Interviewer: Which surface does the binder cover? The target is a helix-turn-helix transcriptional regulator from Microbacterium, possibly just one domain of it, and the binder is a nanobody, numbered sequentially along its chain.

The target sequence is: MRRAIAHIEAHAKEPLTLEDIAVASGISSRGLQHAFRRALDTTPMEYLRLVRVVGAHEALRAGVPVSVAEVARRWGFSSASRFARYHRDHYGRNPAQVARMF

The starting nanobody is: EVQLQASGGGLVQAGGSLRLSCAASGRISENSITAWFRQAPGKEREFVTAIMWILGDTSYTDSVKGRFTISRDNAKNTVYLEMNSLKPEDTAVYYCATRRSFGLKGVVRENSYDYWGQGTQVTVSS

A model of the two together, with the target as the first chain:
């Protein structure tokens, strides 16, 4: 469980599959899913998505010289609009409302 | 089962400060999300702030950003809300709430929270 969380957080910006996380954790994919359900009431891939939303949010809040769409792409989102929906669901604000200019 | 106790409310002049506490009993663990909501007279309950343990993530509604700070003391199983530069419009009953789910459900939605404390009154006079 702890190895899986650490691996997800370290590699959130990269393509990452359930199998990649399971291998890094030294357990089966099914065991990994069970551990996440029991500990966090979520799945490993849902946890990855949330780590990405949180990371993108922090980048926007700290101020970056790139667009919201580019920040979303850097954090592994293929759709800026889908990122915006996840961000608003989690933070109650659109990404543009949080973004800072240098 | 989780029981929450919110405390620390009171009467304060505008520009003043208060610290609210939300003490938990039972199995409020590192995988929970704790939030503060508030309800002014005649208004719907609204989201104020939340803290996630695992990611160290905090979220604030726009009207309190920069003035309020949420924090957690894991040893005491307690979440704090430091409220600074208080304004009359911050007058409300403040509720703490917690949820077990660490998923994609919106942190700002009150119906996603499983356990609620009794409120503590904050009154800010001009």
């Amino acid at each position: 469980m702890r190895r899986a969380i650490a691996h997800i957080e370290a590699h959130a910006k990269e393509p990452l599959t359930l199998e990649d996380i399971a291998v890094a954790s030294g357990i089966s994919s099914r065991g990994l899913q069970h551990a996440f359900r029991r500990a966090l009431d979520t799945t490993p891939m849902e946890y990855l998505r949330l780590v990405r939303v949180v990371g993108a949010h922090e980048a926007l809040r700290a101020g970056v010289p790139v667009s919201v769409a580019e920040v979303a792409r850097r954090w592994g989102f293929s759709s800026a609009s889908r990122f915006a929906r996840y961000h608003r669901d989690h933070y109650g604000r659109n990404p543009a409302q949080v973004a800072r200019m240098f | 089962e989780v029981q929450l106790q919110a405390s620390g409310g009171g009467l304060v002049q505008a520009g003043g400060s208060l610290r609210l506490s939300c003490a938990a009993s039972g199995r409020i663990s590192e995988n929970s999300i704790t939030a503060w909501f508030r309800q002014a007279p005649g208004k719907e309950r609204e989201f104020v702030t939340a803290i996630m343990w695992i990611l160290g993530d905090t979220s604030y509604t726009d009207s309190v950003k920069g003035r309020f700070t949420i924090s957690r003391d894991n040893a005491k199983n307690t979440v704090y809300l430091e409220m600074n530069s208080l304004k009359p419009e911050d007058t409300a009953v403040y509720y703490c709430a917690t949820r077990r789910s660490f998923g994609l459900k919106g942190v700002v939605r009150e119906n996603s929270y499983d356990y609620w404390g009794q409120g503590t009154q904050v009154t800010v006079s001009s």

Designer: It is a largely helical surface. Target residues L40, Y47, L50, V51 and V54 offer hydrophobic side chains, while the stretch from R88 to R93 mixes charged and aromatic ones. The structures and binding effects we discuss may be plausible, but all are computed and none is measured.

Interviewer: What comes of S to F at position 59 in CDR2, together with G to T at position 106 in CDR3?

Designer: Predicted affinity is lower. Neither the starting design nor this variant settles into a reliable pose, so there are no contacts to explain it. The start remains the working design.

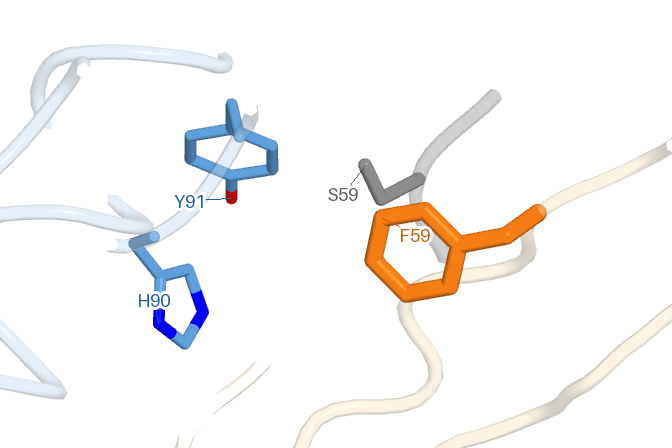
S to F at position 59 near target H90 and Y91, with the old side chain gray, the new one orange and target residues blue. In every panel, a dashed line is a polar contact in that particular model; the text follows the consensus of the predictions, so the two can differ.

Interviewer: And L to I at position 55 in CDR2, with S to D at position 101 in CDR3?

Designer: Computed binding goes down. One replacement moves a branch point and the other adds negative charge, but with the pose uncertain, neither can be singled out.

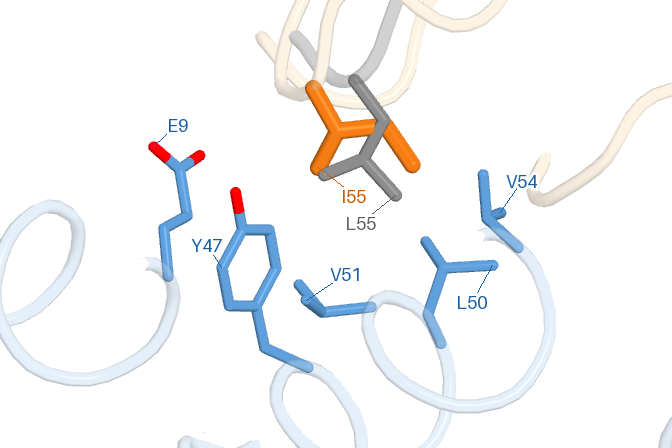
L to I at position 55, with target Y47, L50, V51 and V54.

Interviewer: What about G to L at position 106 alone?

Designer: That lowers predicted affinity. Leucine adds bulk and restricts the backbone more than glycine, though no dependable structure shows whether either matters.

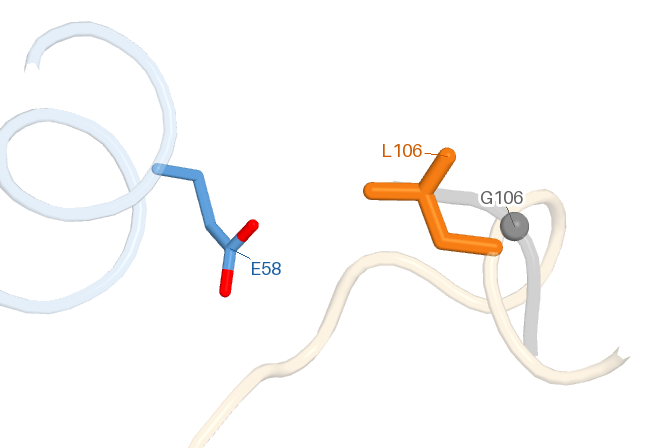
G to L at position 106 near target E58, with the old binder laid onto the new pose.

Interviewer: Suppose we pair S to A at position 59 with L to W at position 104 in CDR3?

Designer: Computed binding goes down with that pair. A hydroxyl disappears and a large ring arrives, but the nanobody's placement is still unresolved.

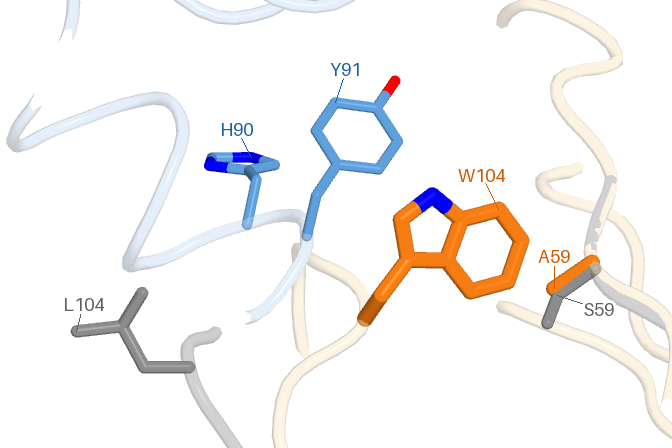
L to W at position 104 and S to A at position 59 near target H90 and Y91, with the old binder laid onto the new pose.

Interviewer: How does L to T at position 55 fare?

Designer: Its predicted affinity is lower than the start's. Threonine is shorter and more polar, so it may offer too little hydrophobic surface, but no trustworthy contacts back that guess.

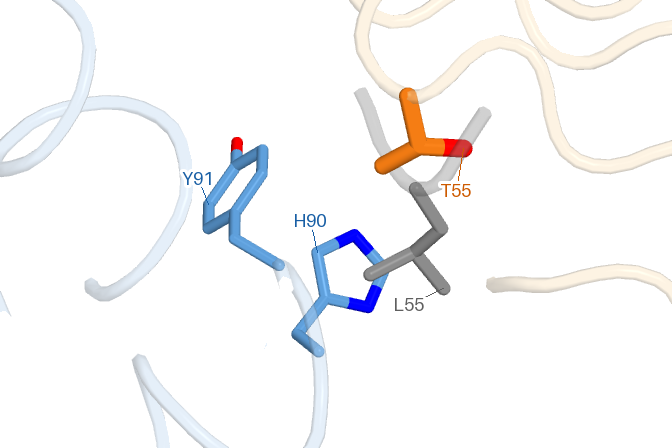
L to T at position 55 near target H90 and Y91, with the old binder laid onto the new pose.

Interviewer: And D to N at position 57, in CDR2?

Designer: Computed binding goes down. Asparagine removes the charge while keeping roughly the same shape, and the pose remains in doubt.

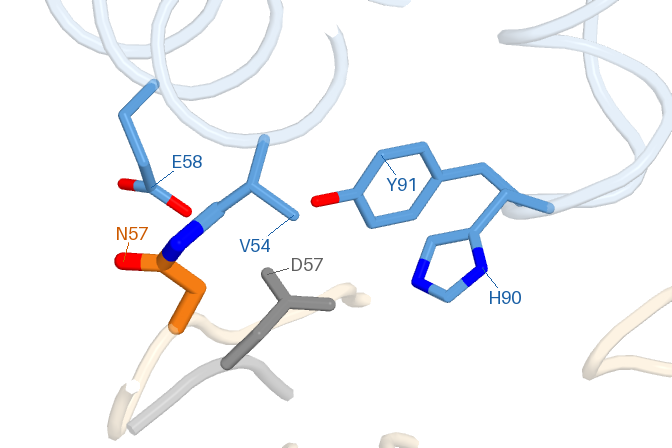
D to N at position 57, with target V54, E58, H90 and Y91.

Interviewer: What does L to G at position 55 do?

Designer: Predicted affinity is lower, again without a convincing pose. Glycine removes the side chain altogether. None of these replacements is kept, so the working design is still the start.

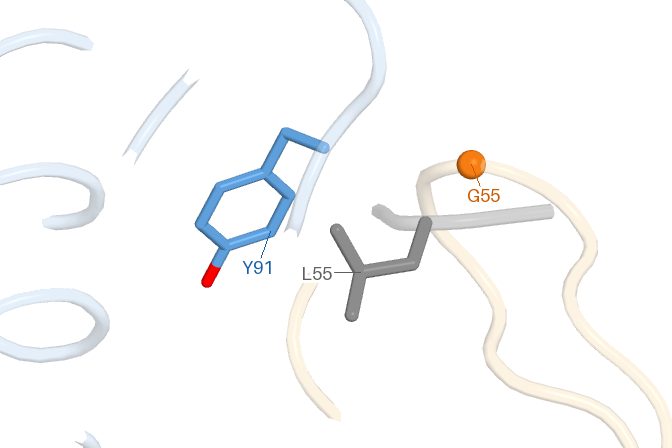
L to G at position 55 near target Y91, with the old binder laid onto the new pose.

Interviewer: What about D to S at position 57?

Designer: Computed binding goes up, and this becomes the working design. Where the start has no reliable pose, S57 now rests against target V54 and hydrogen bonds to target Y91. Since asparagine does not help, losing the charge seems insufficient. I infer that the spot suits a smaller side chain that can still hydrogen bond.

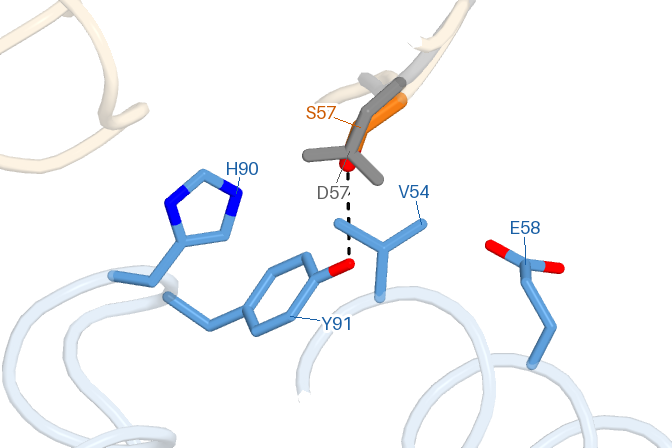
D to S at position 57, with target V54, E58, H90 and Y91.

Interviewer: With that serine in place, what happens on N to W at position 31, in CDR1?

Designer: Predicted affinity is much lower, so asparagine stays. N31 lies against target L40 and hydrogen bonds to its backbone. With tryptophan, the pose becomes unreliable. The big ring probably cannot fit while reproducing that bond.

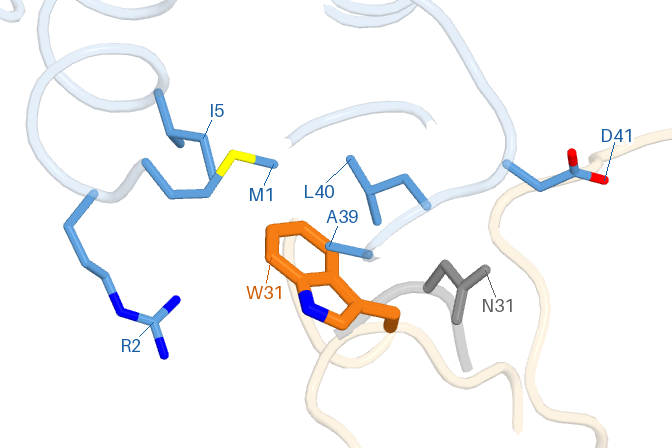
N to W at position 31, with target R2, I5, A39, L40 and D41.

Interviewer: And K to R at position 105, in CDR3?

Designer: Computed binding is essentially unchanged, and lysine stays. Both residues touch target D89, form a salt bridge with it, and make a backbone-to-backbone hydrogen bond with target H90. Either long, positive side chain seems to serve.

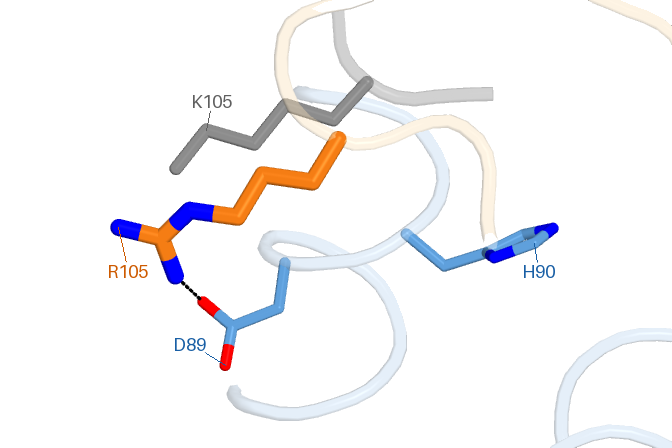
K to R at position 105, with target D89 and H90.

Interviewer: Take three together: M to L at position 52 in CDR2, and in CDR3, F to L at position 102 and G to S at position 103.

Designer: Predicted affinity is much higher, and all three enter the working design. M52 sits against target H90, whereas L52 only grazes H90 and L50. F102 contacts target T42, Y47 and L50; L102 keeps T42 and L50, leaves Y47 and adds a backbone hydrogen bond to H90. G103 merely brushes H90, while S103 hydrogen bonds to the backbone of target D89.

Meanwhile, the nanobody's L55 gains contact with target Y47. The smaller leucine at 102 may make room for it while the new bonds secure CDR3, but no single replacement can take the credit.

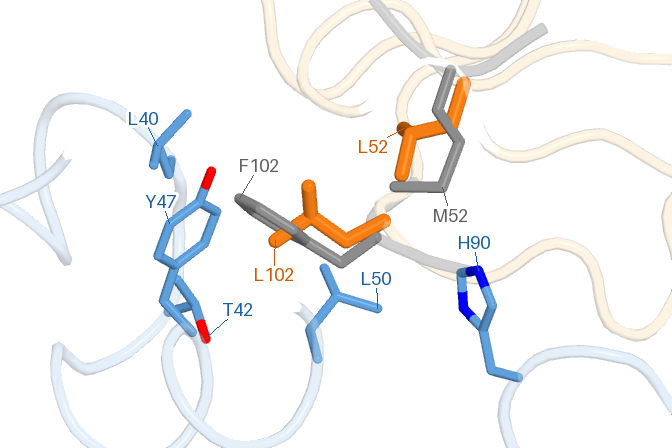
F to L at position 102 and M to L at position 52, with target T42, Y47, L50 and H90.

Interviewer: What follows from N to F at position 31?

Designer: Computed binding goes down sharply, so the working design stands. F31 contacts target I5 and L40 but loses the hydrogen bond to the L40 backbone. Other contacts appear: nanobody E30 forms a salt bridge with target R2, I54 reaches target I5, and L55 reaches target V54. However, L55 leaves target Y47, and L102 leaves target T42 and L50. The nanobody appears to shift, and its new contacts apparently cannot make up for those lost.

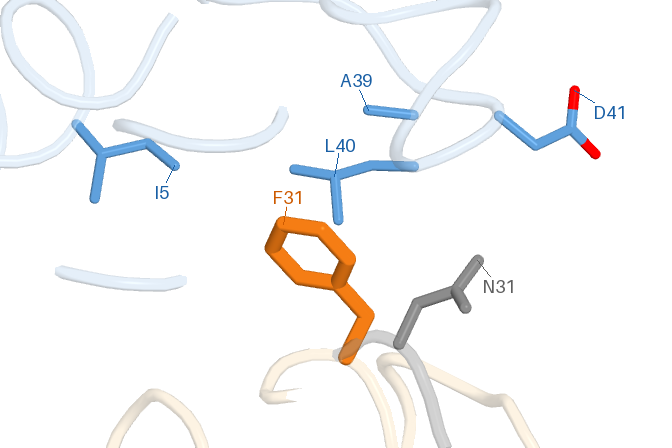
N to F at position 31, with target I5, A39, L40 and D41.

Interviewer: How about V to A at position 107, in CDR3?

Designer: Predicted affinity is higher, and alanine is carried forward. Neither residue touches the target consistently, so contacts do not explain the gain. An effect on loop shape is possible.

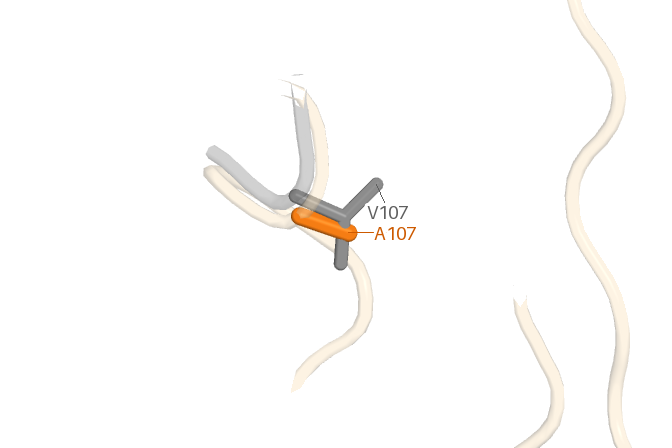
V to A at position 107, with no target residue close enough to be drawn.

Interviewer: And G to A at position 56 in CDR2, with G to E at position 106?

Designer: Computed binding goes up, and both join the working design. Neither position holds a lasting target contact before or after. Replacing glycine can stiffen a loop, but the earlier variants with leucine or threonine at 106 have lower predicted affinity, so that is no general explanation. Which replacement helps is unknown.

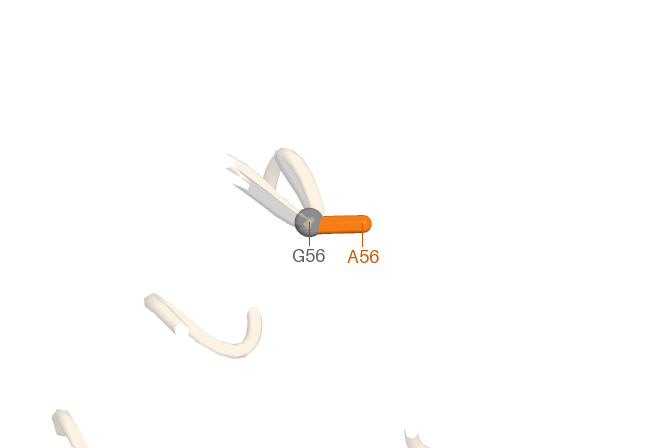
G to A at position 56, with no target residue close enough to be drawn.

Interviewer: What about R to E at position 27 in CDR1, with I to L at position 54 in CDR2?

Designer: Predicted affinity is lower, and both are dropped. Position 27 has no stable target contact with either charge, and the nanobody's residue 54 meets target L40 and Y47 either way. The contacts leave open whether charge reversal or altered branching is responsible.

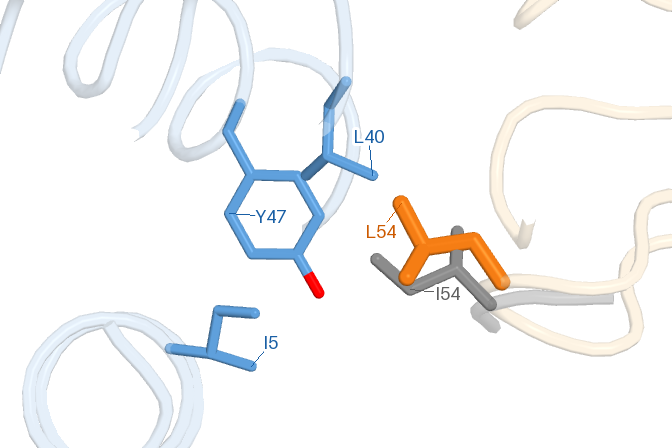
I to L at position 54, with target I5, L40 and Y47.

Interviewer: Consider L to F at position 55, L to S at position 102 and S to L at position 103.

Designer: Computed binding goes down a long way, and none is kept. In the working design, L55 nestles against target Y47, L50 and V51, L102 meets target T42 and L50, and S103 bonds to the target's D89 backbone. The variant has no dependable pose. It enlarges one hydrophobic residue, makes another small and polar, and removes a bonding hydroxyl. Any of these could contribute.

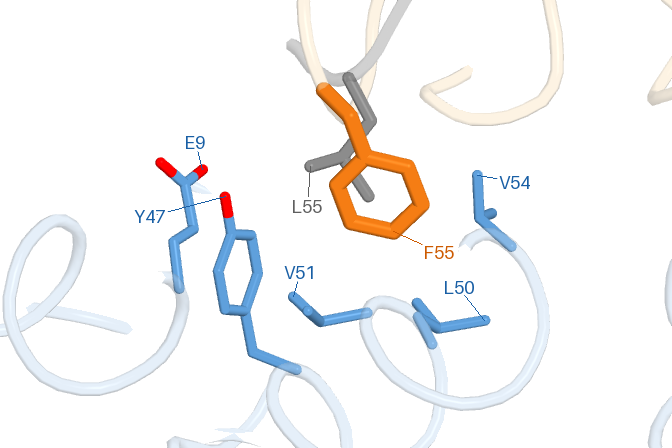
L to F at position 55, with target Y47, L50, V51 and V54.

Interviewer: And N to L at position 31, with K to R at position 105?

Designer: Predicted affinity is far lower, so both are set aside. L31 still touches target L40 but cannot make asparagine's hydrogen bond. R105 keeps lysine's contacts with target D89, G92 and H90, and forms a salt bridge with D89 that lysine by now lacks. As in the F31 variant, L55 trades target Y47 for V54, and L102 loses target T42 and L50. Arginine alone makes little difference in the earlier design, so I suspect position 31.

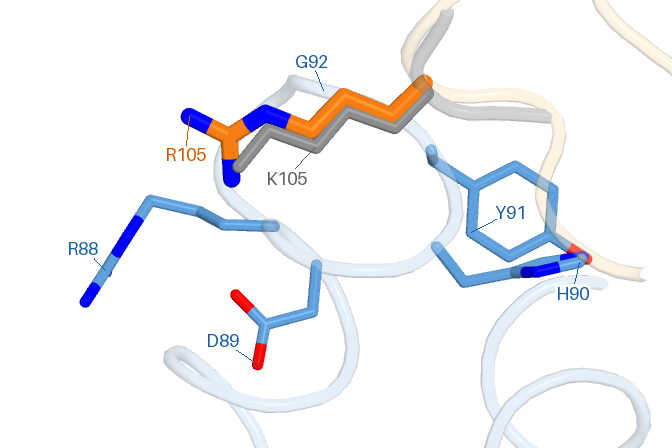
K to R at position 105, with target D89, H90, Y91 and G92.

Interviewer: What does L to W at position 55 give?

Designer: Computed binding goes down steeply, and leucine stays. Its fit against target Y47, L50 and V51 gives way to an uncertain pose. Tryptophan is probably too bulky. With threonine and glycine also unfavorable in the starting design, the position seems to need a medium-sized hydrophobic side chain.

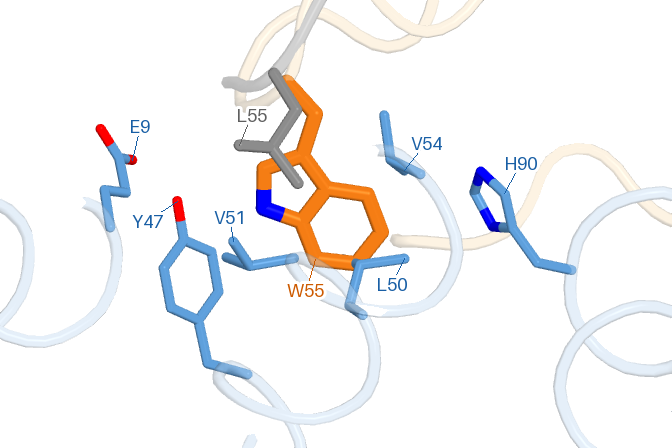
L to W at position 55 near target Y47, L50, V51 and V54, with the variant laid onto the earlier design's pose.

Interviewer: Which design is best overall?

Designer: The working design, which carries L52, A56, S57, L102, S103, E106 and A107. Its predicted affinity is much higher than the start's, and its interface is modelled with confidence.

Its sequence is: EVQLQASGGGLVQAGGSLRLSCAASGRISENSITAWFRQAPGKEREFVTAILWILASTSYTDSVKGRFTISRDNAKNTVYLEMNSLKPEDTAVYYCATRRSLSLKEAVRENSYDYWGQGTQVTVSS

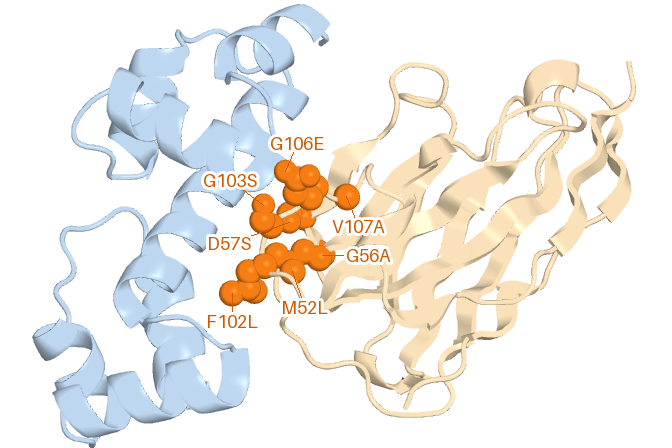
The whole final complex, with the target pale blue, the binder pale orange and side chains that differ from the start as orange spheres.

Interviewer: So what does this target want from a binder?

Designer: The predictions favor aliphatic side chains on its hydrophobic patch: nanobody I54 on target L40 and Y47, L55 on target Y47, L50 and V51, and L102 on target T42 and L50. Beside these, they favor small polar residues. N31 bonds to the target's L40 backbone, and S57 lies against target V54, its hydrogen bond now going to target H90.

CDR3 grips the target's D89 to G92 stretch. S103 bonds to the D89 backbone, and L102, L104 and K105 all use their own backbones to bond with H90. L104 also leans on target H90 and Y91, while position 105 appears to accept lysine or arginine. In the framework, D62 forms a salt bridge with target R93, and K65 touches target M101 despite lying near R93's like charge, though neither position is varied here.

The predictions argue against hydrophobic replacements at 31, very large or small residues at 55, and aspartate or asparagine at 57. They also disfavor variants that gain new contacts while pulling L55 and L102 away from their hydrophobic partners.